# Substitutions in a nanobody designed against MmcQ

The target is the MmcQ protein: MDLKNRLIAFAQTFNDVQIDHPFAKFPEYQVLRHRKSGKWFGLLMTVEKQKLGLEGTEMIGILDVKAAPEMVSIINQSRGYLPAYHMNKNHWLTALLDGSVSEKQLQSLLRDSYERTR

The starting nanobody, numbered sequentially along its chain, is: QLQLVESGGGLVQPGGSLRLSCEASGSTGRIDLMAWYRQAPGKQRELVAWIASGGNTGYADSVKGRFTISRDNAKNTVYLQMNSLRPEDTAIYYCAANLEFEDPDEKHWGKGTPVTVSS

Computed backbone of the complex, before any changes:
Amino acid sequence: MDLKNRLIAFAQTFNDVQIDHPFAKFPEYQVLRHRKSGKWFGLLMTVEKQKLGLEGTEMIGILDVKAAPEMVSIINQSRGYLPAYHMNKNHWLTALLDGSVSEKQLQSLLRDSYERTR
Amino acid sequence: QLQLVESGGGLVQPGGSLRLSCEASGSTGRIDLMAWYRQAPGKQRELVAWIASGGNTGYADSVKGRFTISRDNAKNTVYLQMNSLRPEDTAIYYCAANLEFEDPDEKHWGKGTPVTVSS
């Protein structure tokens, strides 16, 4: 099971989580949402590196999560993080799913985003 | 600019039915989430039901089994079928929407349609 699917399985251990593919133009993108409200807390995408401002044209997995603005400003200059792709860059961040961010840290980001969007 | 216009509210007896509609227009992006909220006098606005563009739905416990949300993506219209209405369902019903990739806490709102359930 790849990292993307392990993160989805981890998020499904939270209460009242729903996963769907709401994007007609991006059918492979997945949204993690609260079942009670429909609010997004995670967005899983596969994107060409050049669209992220990275070198190369190969596809890379990314995770968008909501985080405190002060955390966003600090962490998105760290290895493996970018300003949020698509989502609001003041409240969201992008983490690369290429091994540069540990699975434990990705799980922590998911948990925090889930709690912050309840 | 996204505009939401509700209709279908009115006066109905307990046990009766109403169907609310909300048409969205003026959007420059695709709409993901559409929802109905309600606010009774002196109470906080509460979520009633939501529907995502892919068809997934959610309901408040107080309306499960009585209300059904649906949407027509071609018309950018969301519906709320309200059956077995009770006096406690009396409220102003508001349509809300989020565009794709919008922060879920930054909703667009309609002006509301009143529903009164009384004999």

All structures and changes in binding described here are computed predictions, not measurements.

## The CDR1 and CDR3 contacts

The first mutant pairs Asp32Gly in CDR1 with Thr57Asn in CDR2 and ranks far lower than the starting nanobody, which remains the working design. Binder Asp32 forms a salt bridge with target Arg33 and both hydrogen-bonds to and rests against target Trp40, whereas binder Thr57 only grazes target Gln18. Glycine has no side chain to offer and may loosen the loop. The mutant cannot be placed reliably on the target, however, and the two effects are not separable.

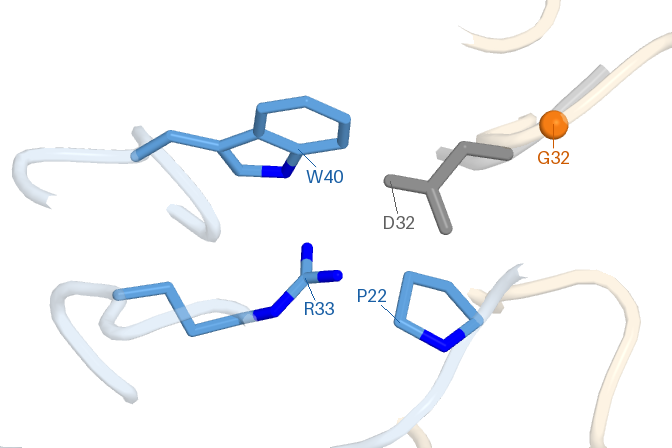
Asp32Gly near target Pro22, Arg33 and Trp40, with the old residue in gray, the new one in orange and the target's residues in blue. Dashes in these pictures mark polar contacts in a single prediction; the discussion ignores those that don't recur across predictions.

With Met34Thr in CDR1 and Pro104Leu in CDR3, predicted affinity falls sharply. Binder Pro104 lies against target Lys39 and Trp92, while binder Met34 makes no consistent contact with the target. No dependable binding mode emerges for the mutant. Losing the proline ring may relax CDR3, and threonine could disturb the nanobody's own packing.

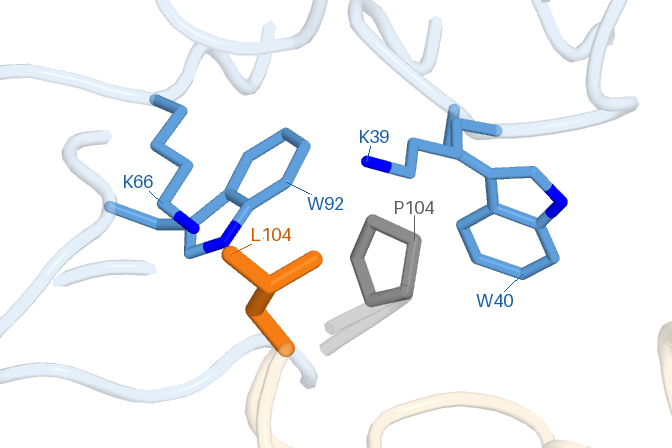
Pro104Leu overlaid on the working design's pose, beside target Lys39, Trp40, Lys66 and Trp92.

Asn56His in CDR2 together with Asp103Met in CDR3 is predicted to be strongly deleterious. Binder Asn56 hydrogen-bonds to target Gln18 and Asp20, and binder Asp103 makes a salt bridge with target Lys66 and a hydrogen bond to target Trp92. The new contacts are uncertain, but methionine cannot replace a carboxylate's charge, and histidine may fit poorly in place of the smaller amide.

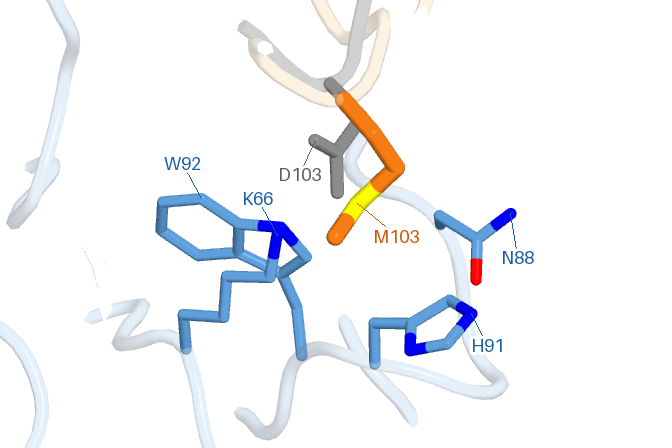
Asp103Met overlaid on the working design's pose, beside target Lys66, Asn88, His91 and Trp92.

The CDR3 mutant carrying Phe101Leu and Asp103Ile ranks much worse. Binder Phe101 nestles among target Phe23, Tyr29, Trp40, Leu43, His86 and Met87, a largely hydrophobic patch well suited to an aromatic ring. Leucine is smaller and lacks the flat face, and isoleucine removes the charge that pairs with target Lys66. Either loss could explain why the mutant has no well-defined position on the target.

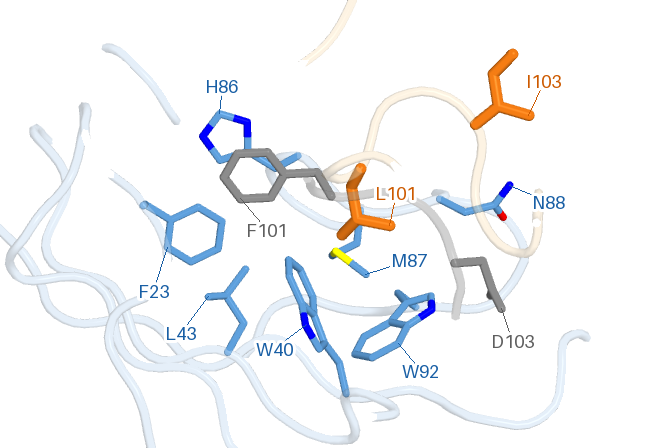
Phe101Leu and Asp103Ile overlaid on the working design's pose, with target Phe23, Trp40, Leu43, His86, Met87, Asn88 and Trp92.

Combining Asp32Leu with Phe101Tyr lowers predicted affinity by a large margin. Leucine is close to aspartate in size but cannot form a salt bridge with target Arg33. Tyrosine keeps the ring at binder position 101 but adds a hydroxyl, which may be costly to bury in the hydrophobic patch. Both explanations are tentative, since the modelled complex is unreliable.

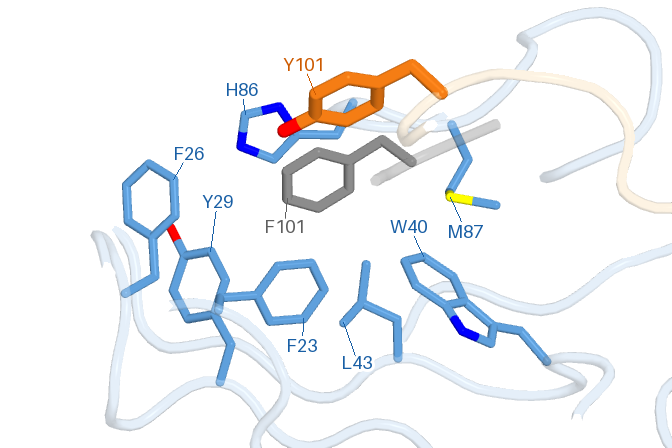
Phe101Tyr overlaid on the working design's pose, among target Phe23, Phe26, Tyr29, Trp40, Leu43, His86 and Met87.

Arg30Leu in CDR1, paired with Phe101Leu, ranks far lower. Binder Arg30 only brushes target Ala24 and Lys25, and this time binder Asp103 is intact, yet the mutant still finds no convincing placement. This points toward the missing aromatic ring, although a contribution from the lost arginine cannot be excluded.

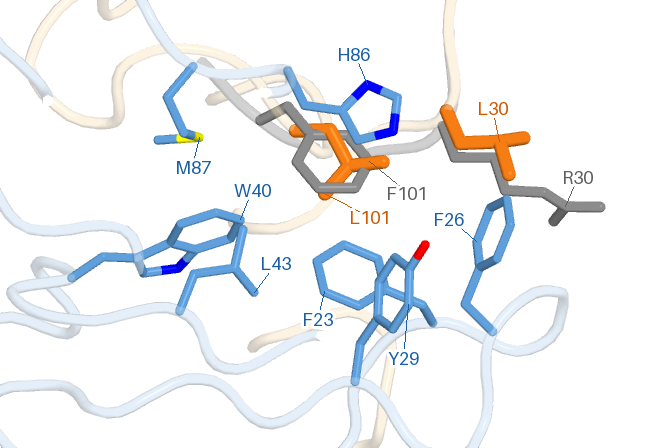
Phe101Leu and Arg30Leu, shown with target Phe23, Phe26, Tyr29, Trp40, Leu43, His86 and Met87.

Predicted affinity falls steeply with Asp32Lys and Asp103Glu. Lysine would put a positive charge next to target Arg33, turning attraction into repulsion. Glutamate preserves the negative charge, but its extra methylene may misalign it with target Lys66 and Trp92. The mutant's geometry is too uncertain to confirm either idea.

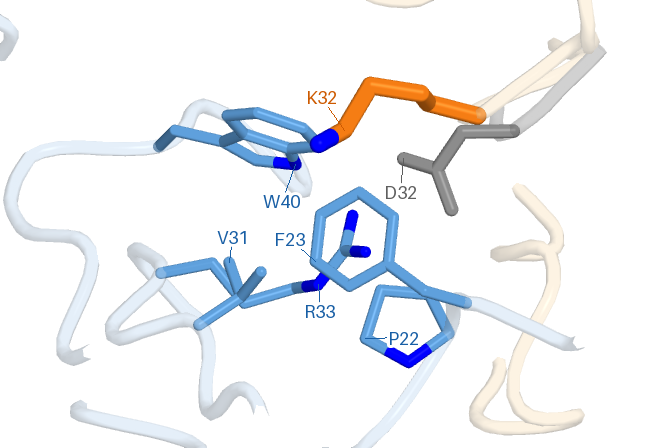
Asp32Lys overlaid on the working design's pose, near target Pro22, Phe23, Val31, Arg33 and Trp40.

Asp32Tyr with the CDR2 substitution Ala52Trp ranks much worse. Binder Ala52 sits just within reach of target Asp20 and Arg33, and the same arginine is the partner of binder Asp32. Two bulky rings would probably crowd this polar spot as well as remove its salt bridge, though no trustworthy arrangement is obtained.

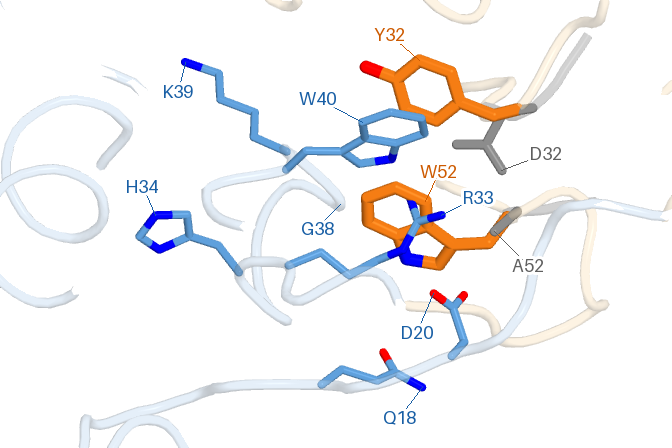
Ala52Trp and Asp32Tyr overlaid on the working design's pose, with target Gln18, Asp20, Arg33, His34, Gly38, Lys39 and Trp40.

The CDR3 pair Glu100Lys and Glu102Ile is predicted to be highly deleterious, so the starting sequence is still the working design. Binder Glu100 leans on target Phe23, and binder Glu102 has only a glancing contact with target Met87. These modest contacts do not explain so large a drop, and the mutant's placement is unresolved. A less negative CDR3 may be a poorer match for a surface bearing target Lys39 and Lys66.

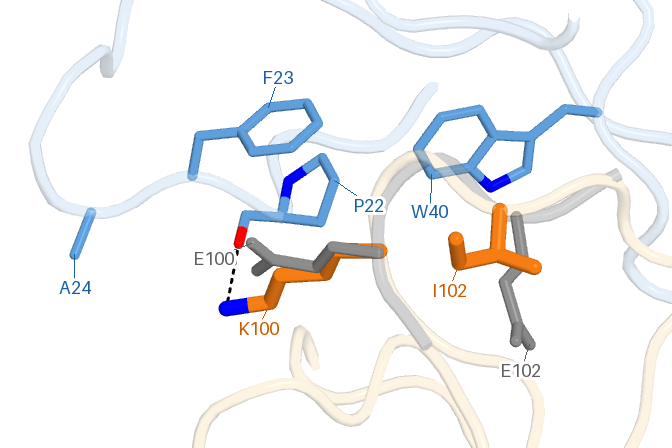
Glu100Lys and Glu102Ile, shown with target Pro22, Phe23, Ala24 and Trp40.

## The CDR2 edge and neighboring loops

Asp32Ser combined with Gly58Asn in CDR2 ranks higher and becomes the working design. Binder Gly58 scarcely reaches target Arg35, whereas Asn58 lies against it and forms a hydrogen bond. Binder Ser32 gives up the salt bridge to target Arg33 and keeps only light contact with target Pro22, Phe23 and Trp40.

Elsewhere, binder Asn98 settles against target Trp40, binder Phe101 loses its packing with target Trp40 and Met87, and binder Asn56 loses its hydrogen bond to target Gln18. The new Asn58 contact is a plausible source of the gain, but neither substitution is tested alone. The salt bridge at binder position 32 is evidently dispensable in this setting.

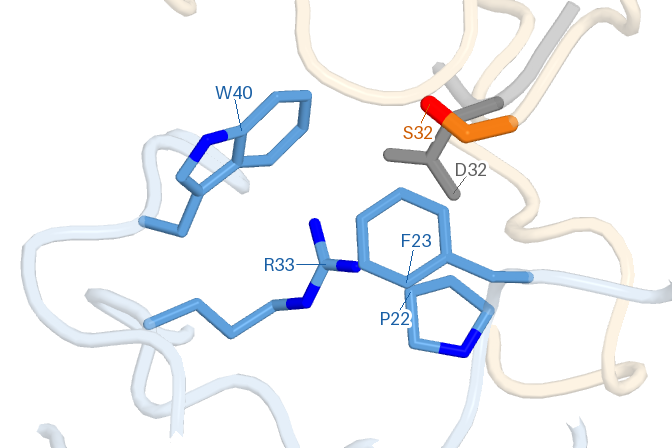
Asp32Ser beside target Pro22, Phe23, Arg33 and Trp40.

Adding Leu33Trp in CDR1 and Asp105Glu in CDR3 to this working design makes predicted affinity fall sharply. Binder Leu33 fits against target Gly38, where a close approach to the backbone may leave no room for tryptophan. Binder Asp105 forms salt bridges with target Lys39 and Lys66, an arrangement that a longer acid might not preserve. The prediction does not settle on a bound orientation.

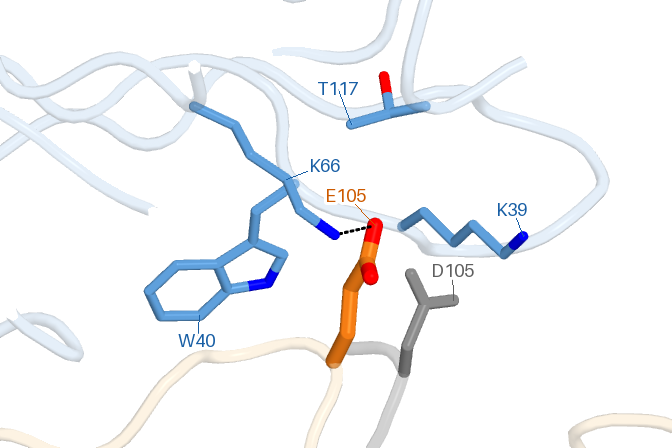
Asp105Glu beside target Lys39, Trp40, Lys66 and Thr117.

The mutant with Asn56Ser in CDR2 and Asn98Trp in CDR3 ranks far worse. Binder Ser56 hydrogen-bonds to target Gln18, against which the asparagine had rested, and binder Trp98 lies on target Trp40 as Asn98 did. Binder Asn58 also gains a hydrogen bond to the backbone of target Arg35. These contacts do not account for the result, which shows that added hydrogen bonds need not improve a design.

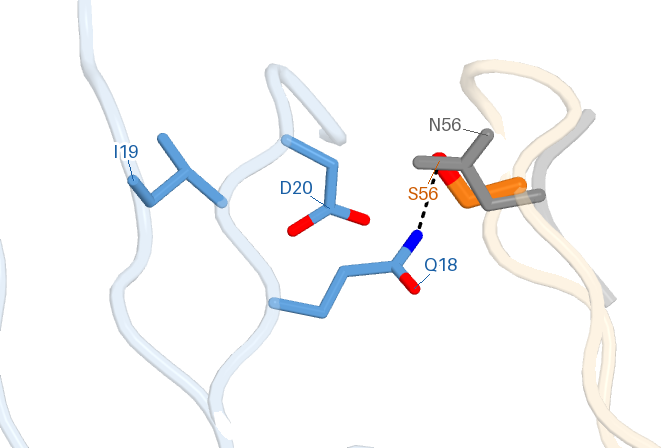
Asn56Ser beside target Gln18, Ile19 and Asp20.

Arg30Glu with Phe101Tyr is predicted to be strongly deleterious. In the working design, binder Arg30 rests on target Lys25, and binder Phe101 contacts target Phe23, Phe26, Tyr29, Leu43 and His86. Glutamate might seem a good partner for the lysine, but no credible complex results. Both mutants containing Tyr101 fare badly, consistent with a patch that disfavors the hydroxyl, although each carries a second substitution.

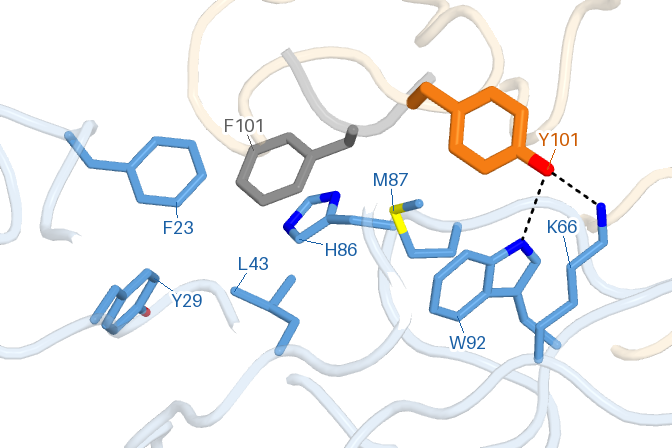
Phe101Tyr among target Phe23, Tyr29, Leu43, Lys66, His86, Met87 and Trp92.

## The surface around target Asp20 and Arg33

Trp50Gln in CDR2 and Glu106Leu in CDR3 together rank much lower. Binder Trp50 spreads across target Arg33, Arg35, Ser37 and Gly38 and hydrogen-bonds to the backbone of target Arg35 and Lys36, while binder Glu106 merely skims target Asn88. Glutamine can donate hydrogen bonds but lacks the broad indole surface. That loss seems the likelier cause, though the mutant's own contacts cannot be assigned.

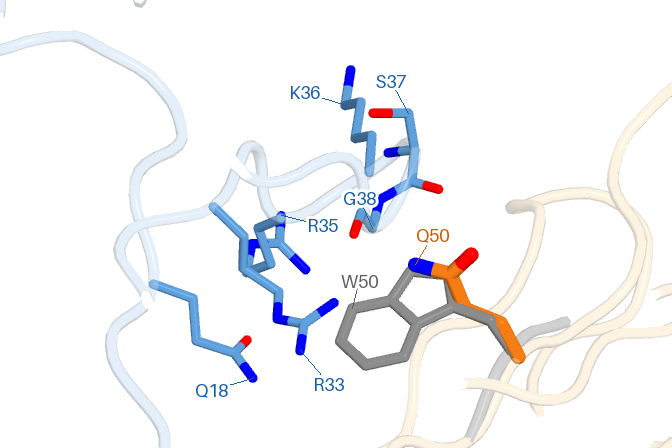
Trp50Gln overlaid on the working design's pose, with target Gln18, Arg33, Arg35, Lys36, Ser37 and Gly38.

With Ser32Asp, a return to the starting residue, and Gly54Ser in CDR2, predicted affinity rises, and this mutant becomes the working design. Binder Asp32 replaces serine's light contacts with the salt bridge to target Arg33 and the hydrogen bond and packing to target Trp40, although it lies near the like charge of target Asp20. Binder Gly54 had only fringe contact with target His21 and Pro22, whereas Ser54 hydrogen-bonds to target Asp20, perhaps offsetting that repulsion.

Binder Phe101 regains target Trp40 and Met87 while giving up target Phe26 and Tyr29, and binder Asn98 no longer rests on Trp40. Binder position 32 thus appears to influence how CDR3 sits, but the improvement can be credited only to the pair of substitutions.

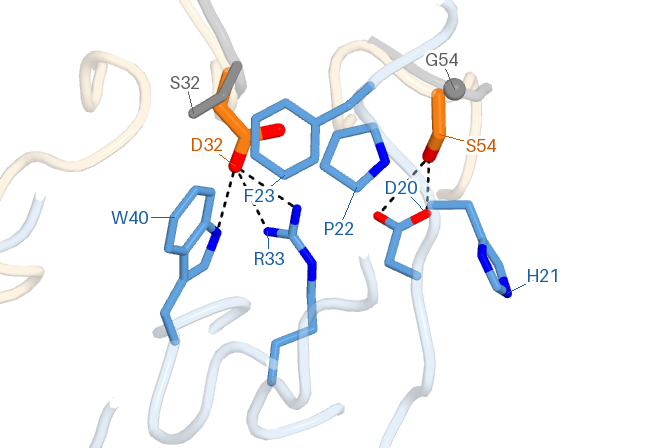
Ser32Asp and Gly54Ser, shown with target Asp20, His21, Pro22, Phe23, Arg33 and Trp40.

Trp50Asp with Glu100Trp ranks far worse and is not carried forward. Aspartate could complement the basic target residues around binder position 50, but it is too small to cover the stretch from target Arg33 to Gly38. Tryptophan in place of binder Glu100 might stack on target Phe23, but it also adds bulk and removes a negative charge. With the bound structure in doubt, neither effect can be singled out.

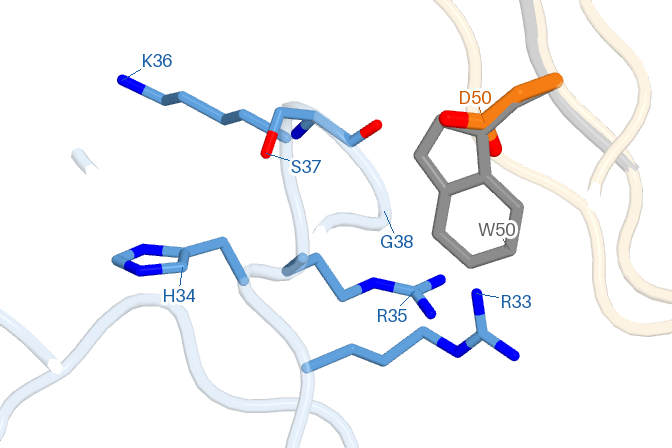
Trp50Asp overlaid on the working design's pose, with target Arg33, His34, Arg35, Lys36, Ser37 and Gly38.

## The interface as a whole

The best design overall is: QLQLVESGGGLVQPGGSLRLSCEASGSTGRIDLMAWYRQAPGKQRELVAWIASSGNTNYADSVKGRFTISRDNAKNTVYLQMNSLRPEDTAIYYCAANLEFEDPDEKHWGKGTPVTVSS

It differs from the start only by Gly54Ser and Gly58Asn, yet ranks far higher. Its interface is predicted with moderate confidence.

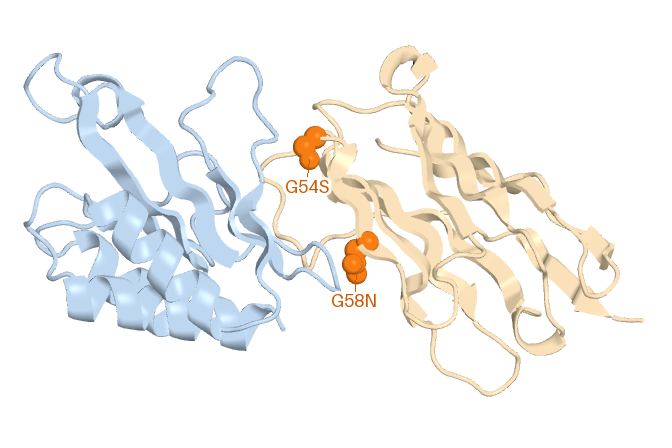
The whole final complex, with the target in pale blue, the binder in pale orange and the side chains that differ from the start as orange spheres.

The predictions favor a binder with two aromatic anchors: Trp50 across the target segment from Arg33 to Gly38, and Phe101 against target Phe23, Trp40, Leu43, His86 and Met87. Short acids meet the basic residues around them, with binder Asp103 paired to target Lys66 and binder Asp105 to target Lys39 and Lys66. Binder Asp32 engages target Arg33 and Trp40, although serine is accommodated there in the mutant that gains Asn58. Binder Leu33, Glu100 and Pro104 supply further packing.

In CDR2, the favored design has small polar side chains, with Ser54 and Asn56 hydrogen-bonding to target Asp20 and Asn58 to the backbone of target Arg35. The predictions disfavor mutants that shrink either anchor, add a hydroxyl to binder Phe101, remove or lengthen the CDR3 acids, replace binder Pro104, or introduce large side chains at binder positions 32, 33, 52 or 98. Because every mutant carries two substitutions, these preferences are inferences for any single position.